Side-chain changes in a minibinder against a Uma2 family endonuclease

The target was a Uma2 family endonuclease from Cytophagales, a protein with the restriction endonuclease fold. Its binding site combined an exposed strand, a neighboring helix and several loops.

Target sequence, possibly a single domain: MRLAINIPQIDVFSDDELYSFCRANPELRIERNEKGQIIIMPPTGIETSFRNSDLLTEINLWNRKTRLGRVSDSNGGYTLPDSSMRAPDVAWISNEQLALLPLSDLKRFAHVCPDFIVELMSESDELSDLKDKMVKWIENGIRLGWLIDPRKRQTYVYRAGSGIDYEVVSFDEKLSGDDVLPGLELKLSDIF

Starting minibinder, 63 residues: NDDGDYVTTVLITQDKGTGYVTLIIAVRDLDGGPVKDKTDEELTEIKLEAMNEAVEVAPELLA

Folding the sequences together gives this model.
Amino acid sequence: MRLAINIPQIDVFSDDELYSFCRANPELRIERNEKGQIIIMPPTGIETSFRNSDLLTEINLWNRKTRLGRVSDSNGGYTLPDSSMRAPDVAWISNEQLALLPLSDLKRFAHVCPDFIVELMSESDELSDLKDKMVKWIENGIRLGWLIDPRKRQTYVYRAGSGIDYEVVSFDEKLSGDDVLPGLELKLSDIF
Amino acid sequence: NDDGDYVTTVLITQDKGTGYVTLIIAVRDLDGGPVKDKTDEELTEIKLEAMNEAVEVAPELLA
């Protein structure tokens, strides 16, 4: 059971304070939610790391051919319009958005919402919590998001404007990058 | 906290189903109001020290 305490006088870290805290704790997986609360996520097992590495490879193979943007891994943090800071398992940001960022952002948590993100479920995650997180990604402005569930071997696809709605794609079916990552197709049963 | 005229509170909660840990911090004077006699830099140091200490004293929650 989760104890909910409403403390109206919560102090929030500034972006620089959050960055400093993360640097002081380099082995912790840290995010900040939209309420300014610091969230520490449990470590993941090696199997999740294998899957993330394989996924990054596939997205990067596409991106190196097209050169339309940049891919980040799970260490890349994004400061979003709702003031949260999130580090998705994979993100892709278009060259158009990259061109708008000040150089200082590239050295810290970037003040940008990526065009595309992936959240890969680990054994410690709850599906309903990650679906809520995907809705927040949509509300912050992603164009395409994949929530990958390796236990059920299916992906929940969220698109700009969908709100809470999603499409379910089996690992045996092709995931599409739509017009966001044009030409990207990926069948997860081929790599997981 | 025993550093004079302020109180530092860190609330640590854990979701037992997921293991996610939430940290919330408040730094207030002894009457519960904002701390008045500290610079922004001093308040930053107080907040960071308290949060780093919270991480150190609950390692089993964060492992």

The binder's second strand made backbone hydrogen bonds with target I38, I40 and D11, while its helix lay against target F13, E17 and F21. Each round altered the template, meaning the best design so far. All structures and effects described here were computed, and none was measured.

Upon I25L, in the binder's second strand, the complex was predicted to form more readily. Leucine kept isoleucine's backbone hydrogen bond and packing with target D11, and binder K47 gained contact with target F13. The benefit may therefore have come from a better fit of neighboring residues. I25L entered the template.

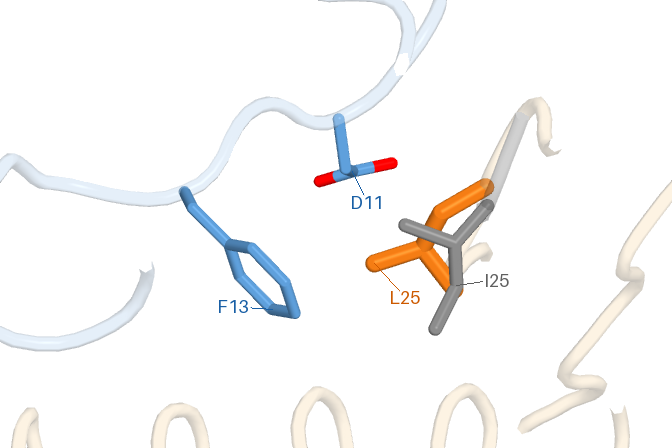
I25L beside target D11 and F13, with the old side chain gray, the new one orange and target residues blue. Dashes in these pictures mark polar contacts in a single prediction; only those that persist from model to model count as bonds in the text.

The next change, V55F in the binder's helix, made the modelled hold on the target far looser. Valine had rested against target F21 and L28, whereas the phenylalanine variant could not be placed reliably. The ring was probably too large for the space, and valine stayed.

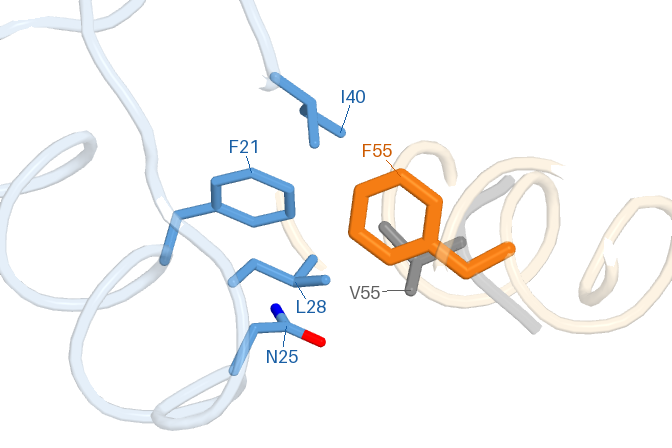
V55F with target F21, N25, L28 and I40.

With G19V in place, predicted binding was far weaker than for the template. This second-strand glycine had only grazed target I40 and P42, and valine left no dependable bound arrangement. Close approach here may require the absence of a side chain, or a backbone shape that glycine adopts easily.

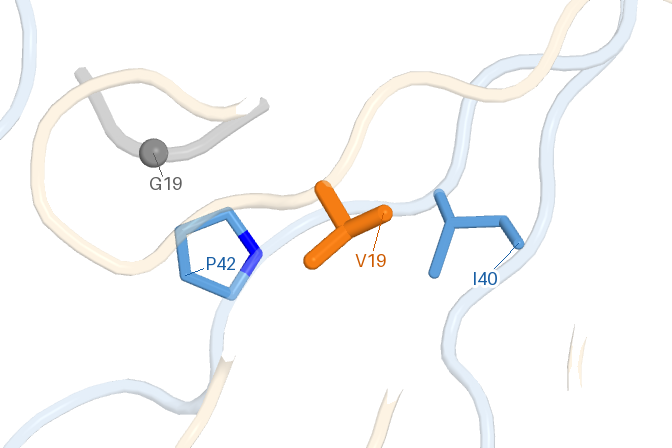
G19V laid onto the earlier design's pose, near target I40 and P42.

P59K, in the binder's helix, was favorable for predicted binding. Proline had made no lasting contact, while lysine formed a salt bridge with target E27 and lay against L28. Binder V55 and L62 traded target L28 for N25 and P42 respectively, among other shifts. Lysine plausibly suited adjacent acidic and nonpolar residues through its charged tip and hydrocarbon stem, and removing proline may also have helped the helix. The change was carried forward.

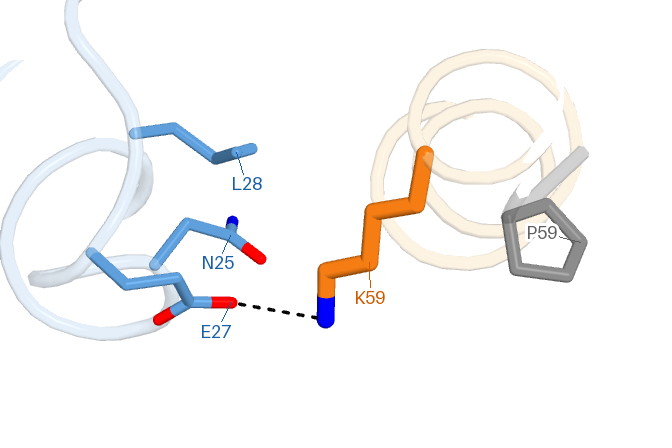
P59K with target N25, E27 and L28.

Upon V27H, in the second strand, the complex was predicted to form far less readily. A backbone hydrogen bond to target D11 gave way to simple packing against that residue, which suggested that histidine had disturbed the alignment of the two chains.

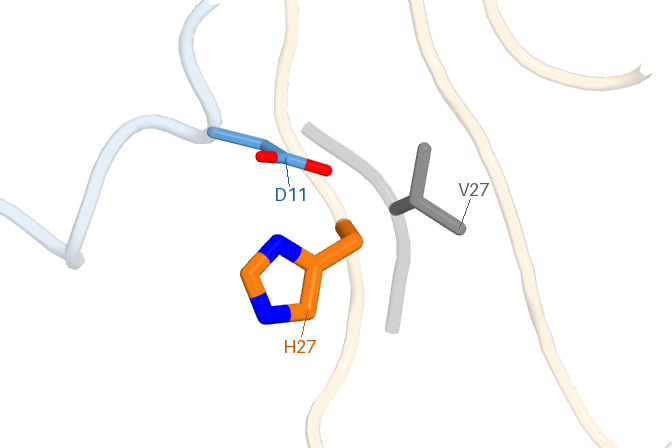
V27H beside target D11.

The change I24M left the computed hold neither tighter nor looser. Methionine met target I10 and Q37 from the second strand, as isoleucine had, although binder L23 and R28 lost some packing. Either nonpolar chain seemed adequate, and the template kept isoleucine.

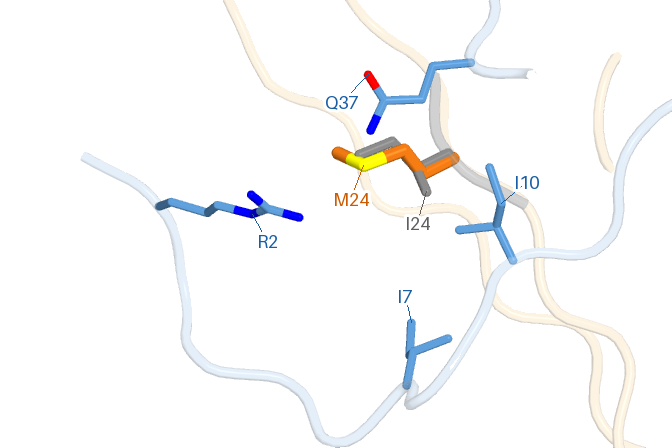
I24M with target R2, I7, I10 and Q37.

With L25Y in place, modelled binding was weaker than for the template. Tyrosine preserved the strand's contacts with target D11, reached V12 and F13, and hydrogen-bonded to the V12 backbone. However, binder K47 lost its own bond to that backbone, and binder R28 lost packing against target Q9. The ring apparently gained contacts at its neighbors' expense, so leucine remained.

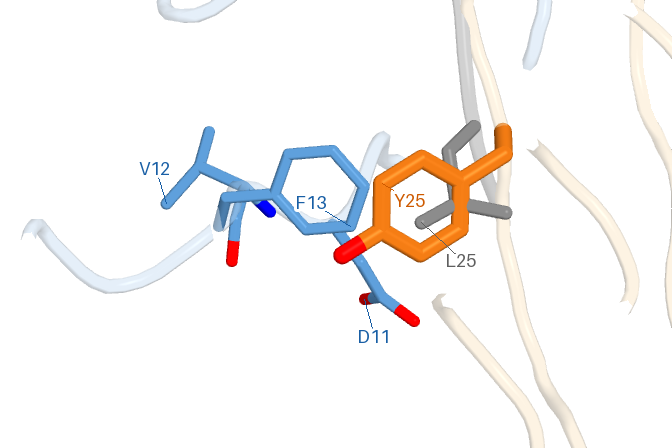
L25Y with target D11, V12 and F13.

L23R was strongly unfavorable for predicted binding. From the middle of the second strand, leucine had paired its backbone with target I38 and pressed against I38 and I40. Arginine yielded no trustworthy model of the complex, probably because a long, charged group was ill suited to these nonpolar surroundings.

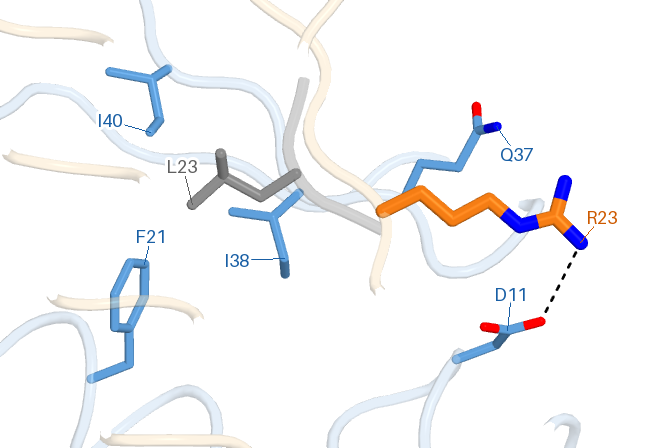
L23R with target D11, F21, Q37, I38 and I40.

Upon V21Y, also in the second strand, the complex was expected to form far less readily. The backbone bond to target I40 survived, but binder L62 lost contact with target I40 and P42, while binder V55 regained target L28. The bulky ring may have displaced the end of the binder's helix.

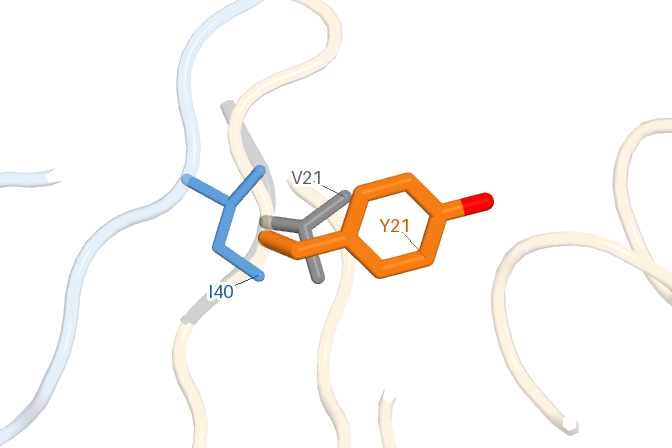
V21Y beside target I40.

The loop change K16P made no appreciable difference to the predicted hold. Lysine and proline alike only brushed target M1, so there was apparently little to gain or lose. The template was unchanged.

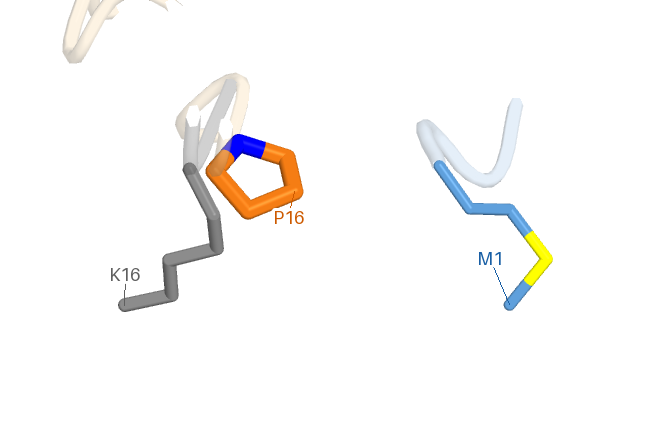
K16P near target M1.

With L23A in place, computed binding was far weaker than for the template. Alanine kept the backbone bond to target I38 but lost the packing against I38 and I40. Together with the arginine result, this implied that the position needed nonpolar bulk as well as strand pairing.

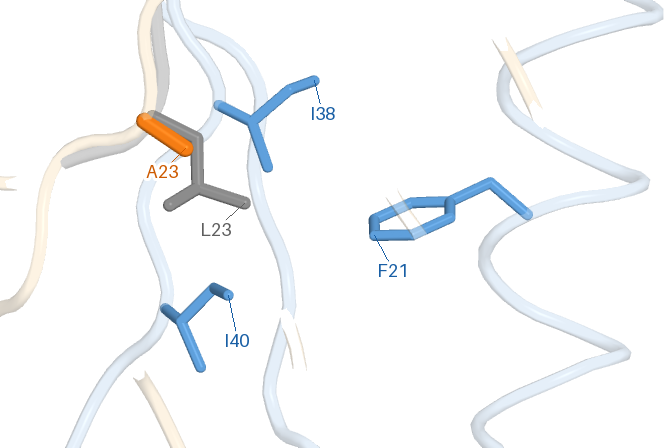
L23A with target F21, I38 and I40.

T13K+K47R was neutral for predicted binding and was not retained. Binder position 13, in the first strand, made no persistent target contact with either residue. In the helix, arginine preserved the salt bridge to target E17 and the packing against F13, but lost the bond to the V12 backbone. Keeping the positive charge may have sufficed, although neither change was tested alone.

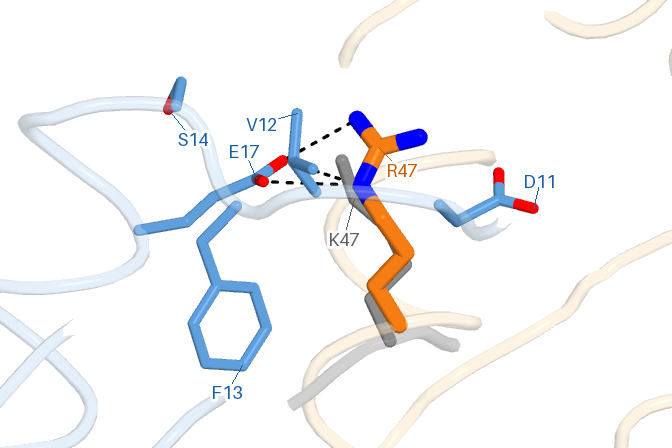
K47R with target D11, V12, F13, S14 and E17.

Upon V21L, the complex was predicted to form about as readily, and valine stayed. The strand's backbone bond to target I40 persisted. Binder Y20, L23 and L62 lost some packing, while binder V55 regained target L28. Unlike tyrosine, leucine left binder L62 against target P42, which may explain why it was tolerated.

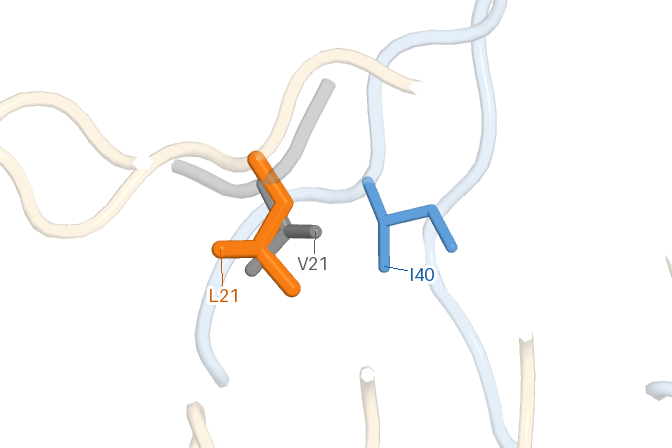
V21L beside target I40.

The paired loop changes D2N+G17K tightened the modelled hold. Binder position 2 had no stable target contact before or after. Glycine at binder position 17 had scarcely reached target S124 and E126, whereas lysine lay against E126. Both changes made the binder more positive, which could suit this acidic site, but their contributions were not separated. Both entered the template.

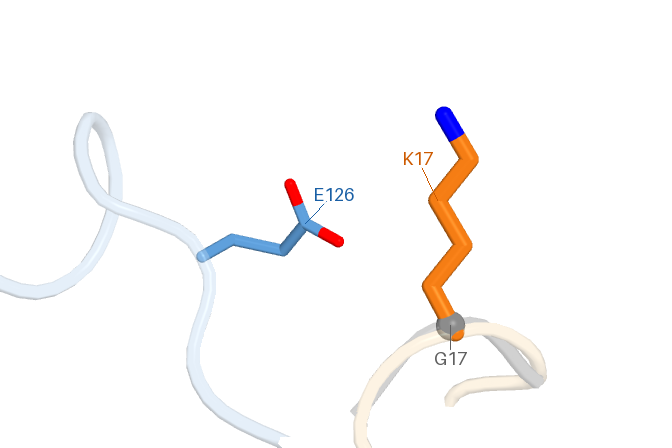
G17K beside target E126.

With V55S in place, predicted binding was about the same as for the template, which kept valine. Serine still touched target F21 and replaced packing against N25 with a hydrogen bond, while binder L48 and K59 gained contacts along the helix. Given the phenylalanine result, size seemed to matter more here than polarity.

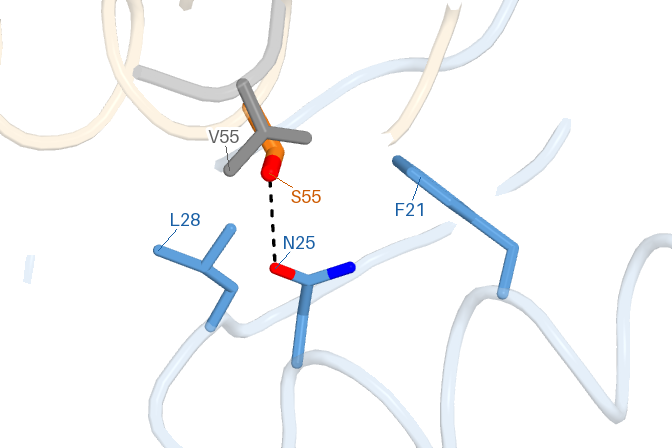
V55S with target F21, N25 and L28.

K17E+A58V was neutral for computed binding and was not adopted. Glutamate in the binder's loop placed a like charge near target E126. Valine in the helix packed against target I40, which alanine had hardly reached, but binder K59 and L62 lost packing against target L28 and I40 respectively. Opposing effects may have cancelled, or both may have been small.

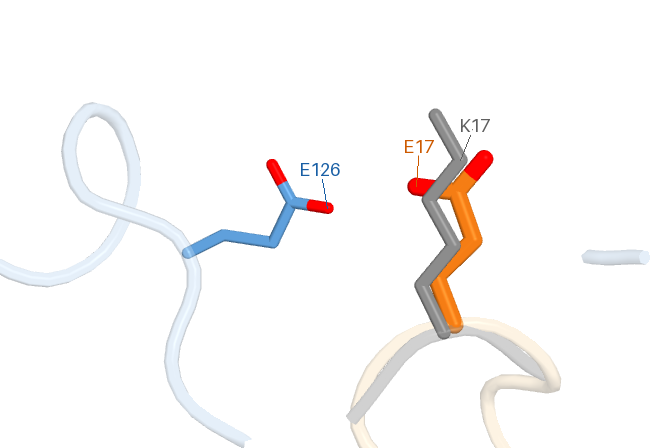
K17E beside target E126.

The best design overall carried D2N+G17K+I25L+P59K. Its predicted binding was far better than that of the starting design, and its interface was modelled with confidence.

Final sequence: NNDGDYVTTVLITQDKKTGYVTLILAVRDLDGGPVKDKTDEELTEIKLEAMNEAVEVAKELLA

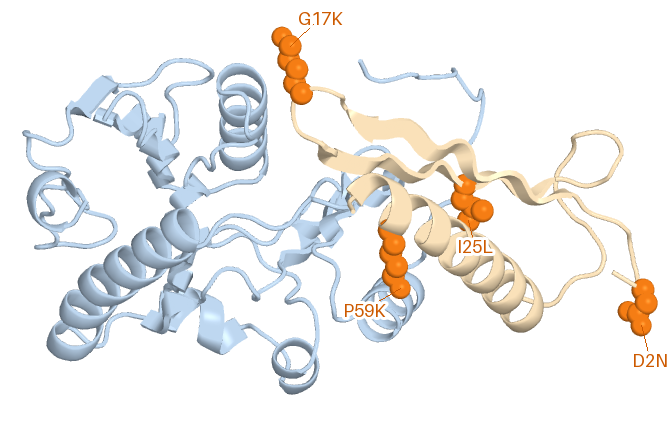
The final complex, with the target pale blue, the binder pale orange and side chains that differ from the start as orange spheres.

The predictions favored a binder strand whose backbone bonded to target I40 and I38 through positions 21 and 23, and to target D11 through positions 25 and 27. Along that strand they favored glycine at 19, moderate nonpolar side chains at 21 and 24, and leucine at 23 and 25. Binder Y20 and R28, never varied, added packing around target M41 and a salt bridge to target D11 respectively.

On the binder's helix, the favored design covered target F13 and F21 with nonpolar L48 and M51, kept position 55 small, and set positive charges at 47 and 59 opposite target E17 and E27. Lysine at binder position 17 was supported only jointly with D2N. The predictions argued against aromatic rings at binder positions 21, 25, 27 and 55, valine at 19, and either arginine or a side chain as short as alanine at 23.